Designing a nanobody against an Alcanivorax blue copper domain protein

How can a binder cover exposed leucines and methionines while accommodating the charged side chains around them? That is the problem posed by a helix and neighboring loop in this blue (type 1) copper domain protein from Alcanivorax. Both the structures and the verdicts on whether binding rises, falls or holds come from computation, not measurement.

Target: MAAGSALRQAGTLEPLTLQYDGQWQPQTITLPEQAARRLTLVNHSNDWHLMALGSETSLRDQALMHRLMPDLRKDFPNTRLLEAGGQATLDWRFDEPGHFAMRCMRPDHQDREAPLLITVKGPAGARR

Starting nanobody: QVQLQESGGGLVQPGGSLRLSCAASGLIFRIQVVGWFRQAPGKEREFVAMIRWSDGRTDYADSVKGRFTISRDNGKNTVYLQMDSLKPEDTAVYYCAAVAKIGSNGGYPKYSVSWGQGTQVTVSS

Folding the sequences together gives this model.
Amino acid sequence: MAAGSALRQAGTLEPLTLQYDGQWQPQTITLPEQAARRLTLVNHSNDWHLMALGSETSLRDQALMHRLMPDLRKDFPNTRLLEAGGQATLDWRFDEPGHFAMRCMRPDHQDREAPLLITVKGPAGARR
Amino acid sequence: QVQLQESGGGLVQPGGSLRLSCAASGLIFRIQVVGWFRQAPGKEREFVAMIRWSDGRTDYADSVKGRFTISRDNGKNTVYLQMDSLKPEDTAVYYCAAVAKIGSNGGYPKYSVSWGQGTQVTVSS
Repeated sequence: MAAGSALRQAGTLEPLTLQYDGQWQPQTITLPEQAARRLTLVNHSNDWHLMALGSETSLRDQALMHRLMPDLRKDFPNTRLLEAGGQATLDWRFDEPGHFAMRCMRPDHQDREAPLLITVKGPAGARR
Repeated sequence: QVQLQESGGGLVQPGGSLRLSCAASGLIFRIQVVGWFRQAPGKEREFVAMIRWSDGRTDYADSVKGRFTISRDNGKNTVYLQMDSLKPEDTAVYYCAAVAKIGSNGGYPKYSVSWGQGTQVTVSS
């Protein structure tokens, strides 16, 4: 499943800028449950990417879907096209605790680069 | 729920032919696309071919173009992979996969993936 839900235009969201040049900077982030962020994804590499946010299981399935149904690029609210040297924003609320990632969905990219790792914490004192 | 079962693998000499079958059952009316993938020992699973359920359009990995043909039996829930001019490099476990539309959420379609259990193809001289 996706790591949360896309936000409709609501108001000022706390910004979080994530830099990509073949690796993410930062490589890991930790967020509280229900965190709402404007993720600015900055692509410093010289190739385009189809960056998706989700659990590892959901991202694996999504990558296969993109391979088999390439015209679905706009049907995934958790996904942004990053042109070479460009950037995109993803306004997102992290509804549930868990471990999530951001990965490129292009078939030839999925084994090349480390993902952005995202931990969403549960309520204080909860451990799973 | 869509279930897939592969069959038709086996041992064949280089230059030979095999036909693999992928039989689909369950909620098959939800299937959008079926693909074939393969995995050789020590390697990542790779795309081989696909067929779109609605209109029969196909696509192939470059390594198999001109040698492999994916098709769907008219009136049956079976997808075939005809493999001709087989090479030792084609040795792998072959898997079929289906993408099915299972609903929508917030106006976005939801999909699921089902895999078969695989069938071994061995090409050796």

Numbering runs sequentially along each chain, not by an antibody scheme. Residues belong to the nanobody unless labelled as the target's. Each candidate is built from and compared with the baseline, the best design so far.

1. Q: In CDR3, Y108 rests on target P77, and Y111 on target M65 and L72. What does Y108K+Y111F do? A: It ranks far worse and yields no reliable pose. Replacing a ring with lysine may cost packing, but neither mutation is tested alone.

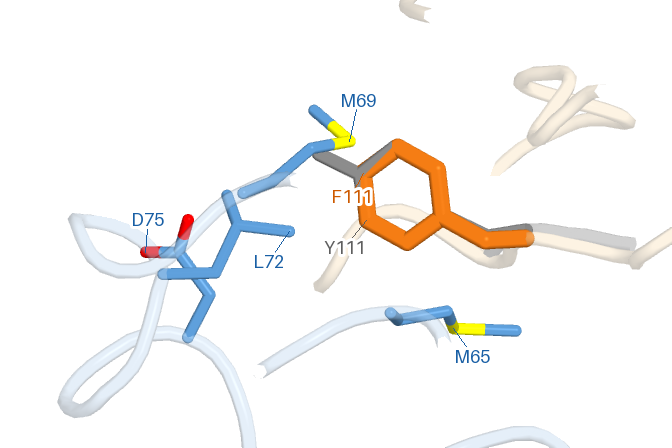
Y111F overlaid on the baseline pose near target M65, L72 and D75, with the old side chain gray, the new orange and target residues blue. Here and below, any dashes link polar atoms that lie close in one sampled model; only those that persist from model to model count as bonds in the text.

2. Q: In CDR2, R52 grazes target D71 and D59 forms a salt bridge with target R67. How does R52G+D59L fare? A: Predicted affinity falls sharply, and the complex cannot be placed confidently. Leucine cannot pair with arginine, so the lost charge partner is a plausible cause.

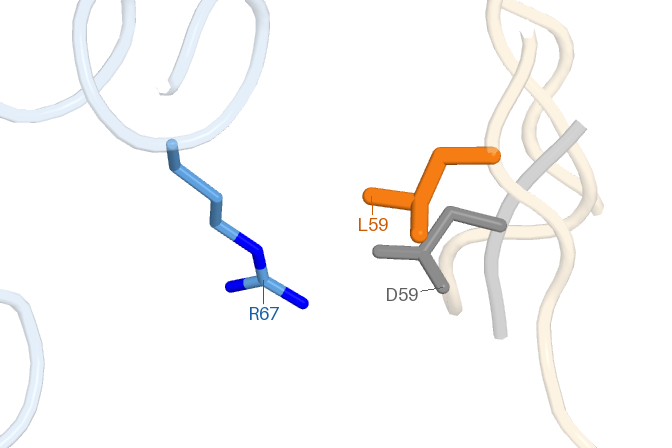
D59L beside target R67.

3. Q: Y108 lies on target P77, while S112 in CDR3 brushes target M65. What follows from Y108E+S112I? A: The candidate ranks much worse, with an uncertain pose. Glutamate would put a negative charge near target D75, which may compound the loss of the ring.

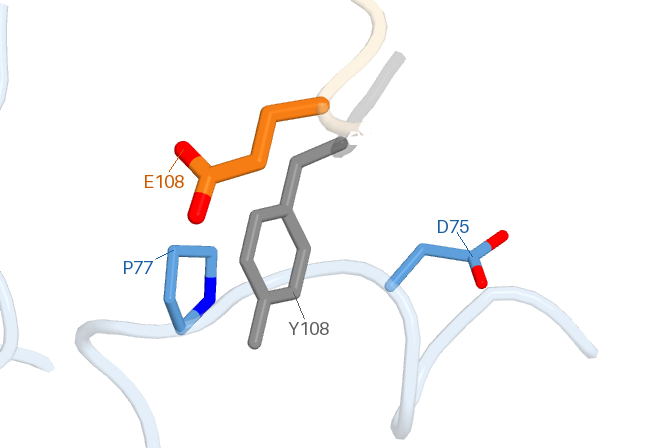
Y108E on the baseline pose, near target D75 and P77.

4. Q: V99 in CDR3 contacts target M65 and M69, and Y111 meets target M65 and L72. What about V99P+Y111F? A: It is predicted to impair binding severely, and no dependable pose emerges. Proline could distort the base of CDR3, though Y111F remains a suspect too.

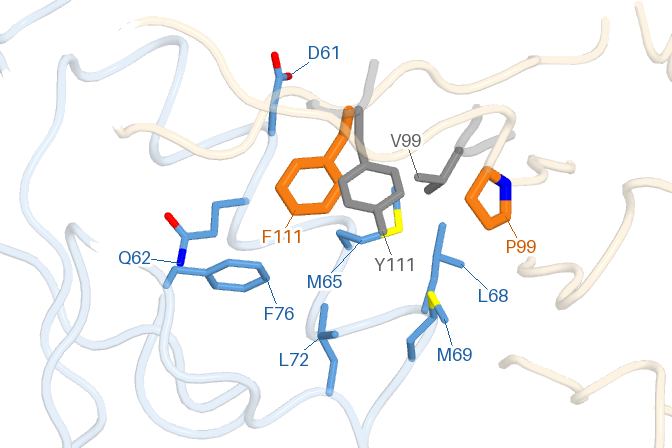
V99P+Y111F among target M65, L68, M69 and L72.

5. Q: V33 in CDR1 sits against target L68 and M69; D55 in CDR2 and N105 and K110 in CDR3 make no lasting contact. How does V33A+D55G+N105G+K110I compare? A: It ranks far better and becomes the baseline. A33 keeps both contacts, and the other three positions stay off the target. R52 now packs against target M69, V99 against target L68, and Y111 against target F76. The smaller alanine may let the surfaces settle closer, but the four mutations share the credit.

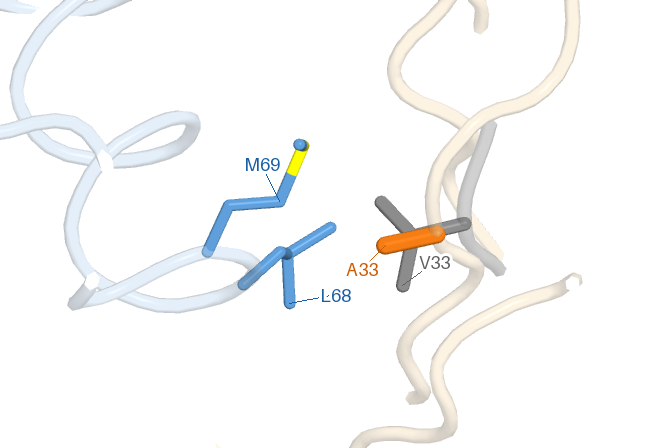
V33A beside target L68 and M69.

6. Q: R52 meets target M69 and pairs with target D71. Y108 covers target D75, F76 and P77, and P109 touches target D75. Y111 lies against target M65, L72 and F76 and hydrogen-bonds to target D75. What does R52S+Y108F+P109G+Y111R do? A: Predicted affinity drops steeply. S52 and G109 lose contact, F108 retains only target P77, and R111 only target M65 and L72. R57 takes over the salt bridge to target D71, which apparently cannot offset the thinner packing.

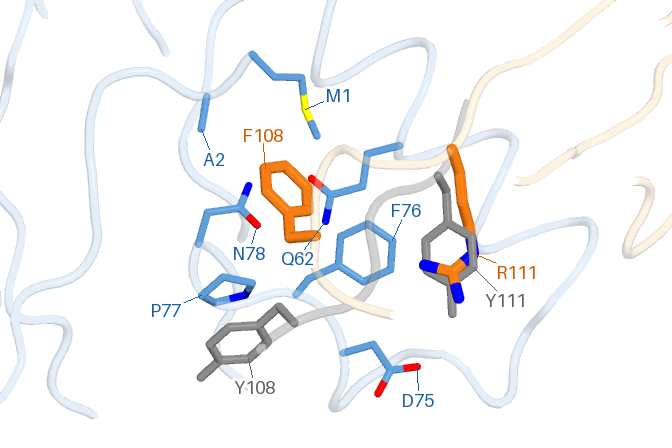
Y108F+Y111R near target D75, F76 and P77.

7. Q: In CDR2, M50 leans on target L68 and R57 skims target P70. What comes of M50L+R57F? A: The ranking is essentially unchanged, and the baseline stays. L50 still meets target L68, while F57 finds no steady partner. Leucine seems an adequate nonpolar substitute, and R57 appears dispensable.

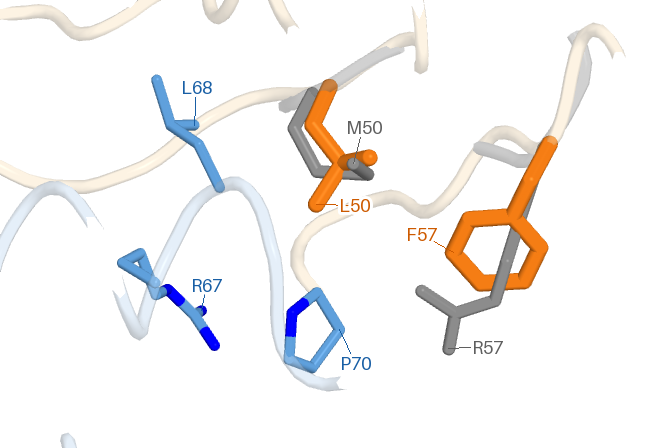
M50L+R57F near target R67, L68 and P70.

8. Q: V99 nestles among target M65, L68 and M69, and Y108 spans target D75 to P77. How does V99F+Y108K rank? A: Far worse, without a trustworthy pose. Phenylalanine may overfill valine's space, and lysine again removes the ring from the target loop.

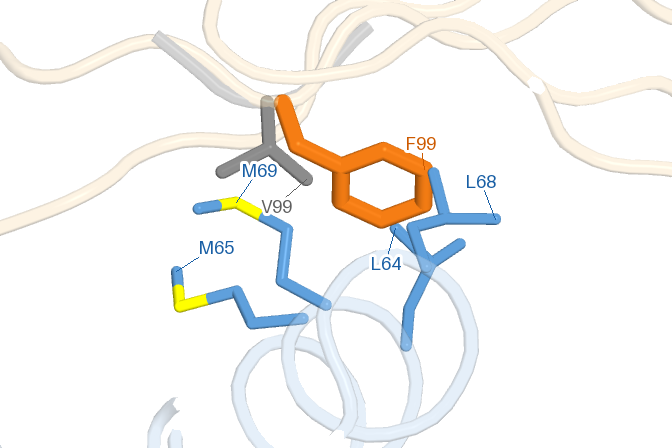
V99F on the baseline pose, amid target L64, M65, L68 and M69.

9. Q: A33 contacts target L68 and M69. G35 in CDR1 grazes target L68, R57 skims target P70, and V113 in CDR3 rests on target D61, L64 and M65. What about A33P+G35R+R57Q+V113Y? A: It is predicted to impair binding greatly, leaving the pose unresolved. Arginine and tyrosine may crowd the helix, though no single cause can be isolated.

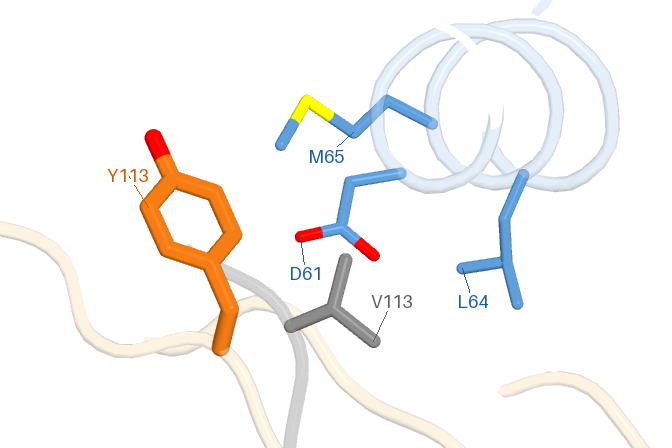
V113Y on the baseline pose, beside target D61, L64 and M65.

10. Q: In CDR3, A97 only just reaches target L64 and L68, and S112 brushes target M65. What does A97V+S112P do? A: It ranks worse. V97 packs against both leucines, but P112 makes no steady contact, framework F37 loses target L68, and Y108 and P109 lose target D75. Proline may reshape CDR3, or the branched valine may displace its neighbors.

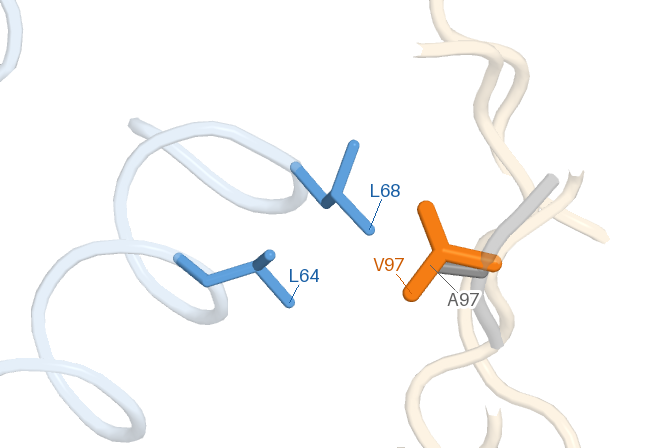
A97V beside target L64 and L68.

11. Q: G35 and A97 lie at the edge of target L68, Y108 covers target D75 to P77, and V113 meets target D61, L64 and M65. How does G35S+A97D+Y108P+V113I fare? A: Predicted affinity falls heavily, with no credible pose. Burying aspartate beside leucines is probably costly, as may be losing the tyrosine.

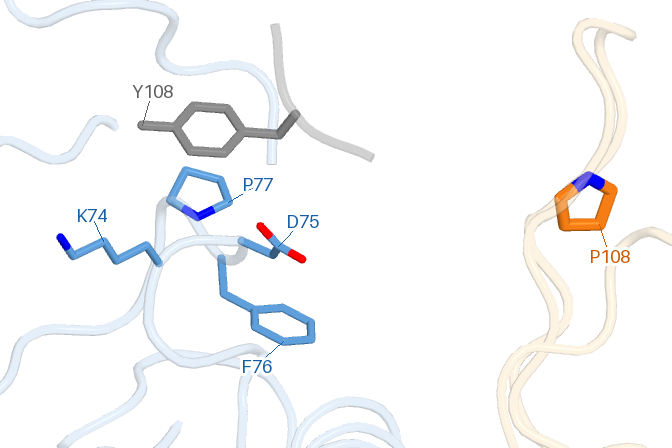
Y108P on the baseline pose, near target D75, F76 and P77.

12. Q: G35 lightly touches target L68, and M50 presses against it. What follows from G35L+M50H? A: The candidate ranks much worse and cannot be positioned reliably. Position 35 may lack room for leucine, and polar histidine may suit this greasy spot poorly.

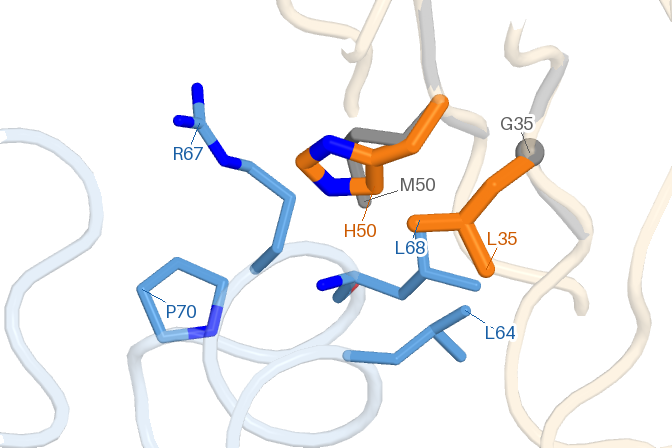
G35L+M50H on the baseline pose, near target L64, R67 and L68.

13. Q: A33 touches target L68 and M69, whereas G55, G105 and CDR3's A100 have no steady partners. What does A33V+G55D+A100S+G105N do? A: It ranks far worse. V33 keeps both contacts and the other three gain none, but R52 loses target M69, and Y111 loses target F76 and its hydrogen bond to target D75. Three of these mutations restore starting residues, suggesting that at least one of those earlier changes matters.

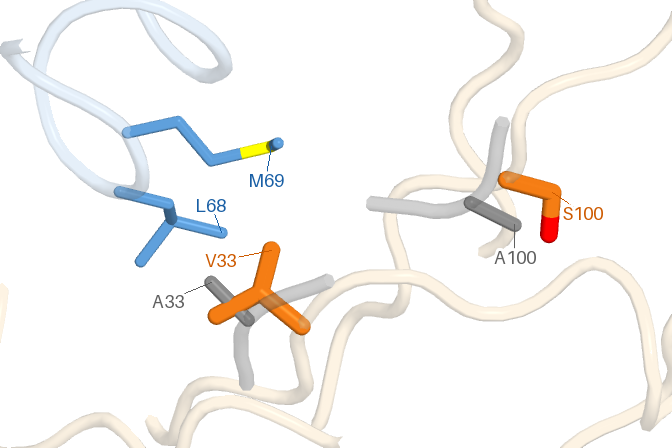
A33V+A100S with target L68 and M69.

14. Q: Q32 in CDR1 rests on target M69, G35 and R57 graze target L68 and P70 respectively, and V113 meets target D61, L64 and M65. How does Q32R+G35N+R57G+V113T compare? A: It is predicted to impair binding badly, and the pose is indeterminate. Added polarity against the nonpolar helix face could be responsible.

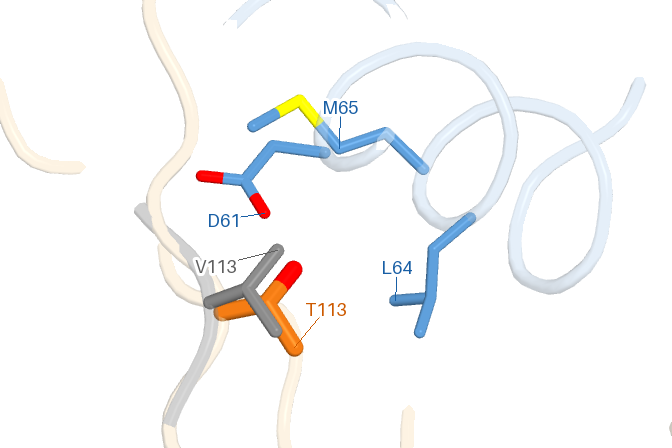
V113T on the baseline pose, beside target D61, L64 and M65.

15. Q: A33 and V99 share target L68 and M69, V99 also meets target M65, A97 brushes target L64 and L68, and P109 touches target D75. What about A33R+A97G+V99I+P109S? A: Predicted affinity plunges, and no convincing pose appears. A long, charged arginine in alanine's place is a likely, though unproven, culprit.

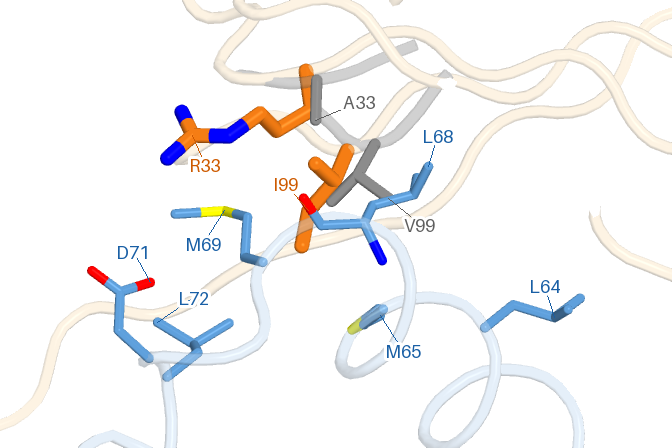
A33R+V99I among target M65, L68, M69 and D71.

16. Q: A97 barely reaches target L64 and L68, while Y111 contacts target M65, L72 and F76 and hydrogen-bonds to target D75. What does A97L+Y111F do? A: It ranks better and becomes the baseline. L97 packs against both leucines, although V113 loses target L64. F111 gives up the hydrogen bond, keeps its packing partners and adds target M69. Fuller nonpolar coverage probably explains the gain. Y111F is thus tolerated here, so candidates 1 and 4 may have suffered from their other mutations or their different background.

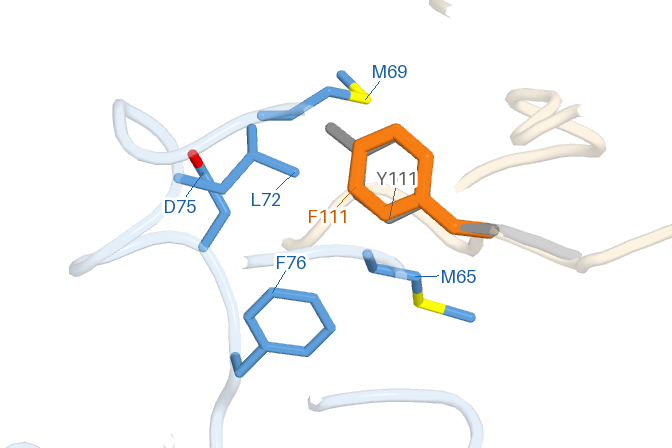
Y111F among target M65, M69, L72, D75 and F76.

17. Q: A33 sits against target L68 and M69, and Y108 against target D75, F76 and P77. How does A33V+Y108K fare? A: It ranks far worse. V33 holds its contacts, but K108 merely grazes target K74 and D75. R52 loses target M69, as in candidate 13, and L97 and V99 lose target L68. Valine may prop the surfaces apart, while lysine seems a poor replacement for the ring.

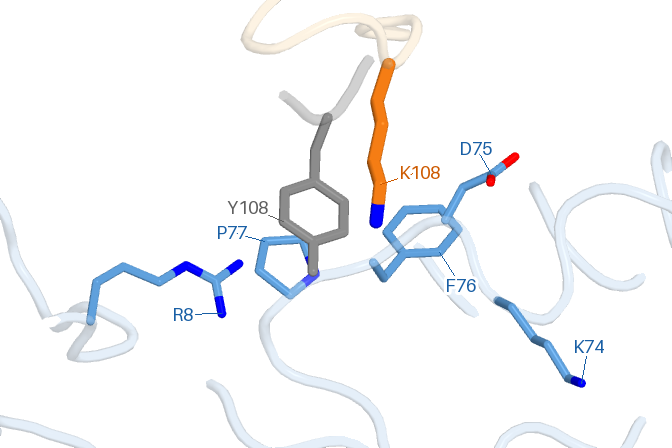
Y108K near target K74, D75, F76 and P77.

The best design is candidate 16, carrying V33A+D55G+A97L+N105G+K110I+Y111F. It ranks far better than the start, and its interface is predicted with confidence.

Final nanobody: QVQLQESGGGLVQPGGSLRLSCAASGLIFRIQAVGWFRQAPGKEREFVAMIRWSGGRTDYADSVKGRFTISRDNGKNTVYLQMDSLKPEDTAVYYCLAVAKIGSGGGYPIFSVSWGQGTQVTVSS

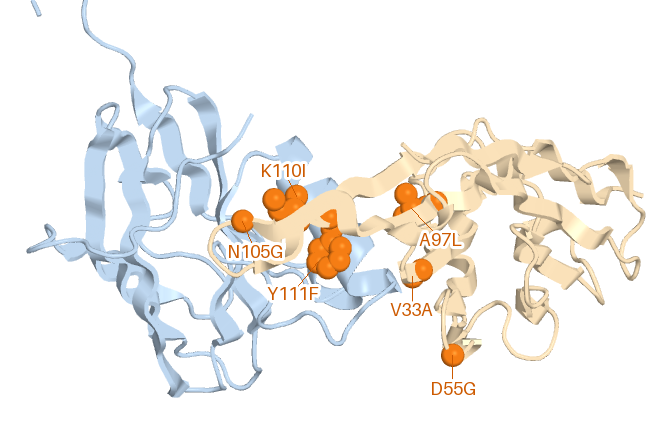
The final complex, with the target pale blue, the nanobody pale orange and side chains that differ from the start as orange spheres.

The predictions favor a close nonpolar fit over target L64, M65, L68 and M69. That means a small A33, leucine at 97, valines at 99 and 113, and methionine or leucine at 50, backed by framework F37, F47 and W115. Along the target loop, they favor aromatic rings, Y108 on target D75 to P77 and F111 against target L72 and F76, with P109 between them. At the rim, R52 and D59 pair with target D71 and R67, and the G106 backbone hydrogen-bonds to target R8.

They disfavor enlarging 33 or G35, replacing Y108, putting charged or polar groups against the helix's nonpolar face, and adding prolines to CDR3. Because every candidate combines mutations, these preferences are inferred from patterns rather than established one position at a time.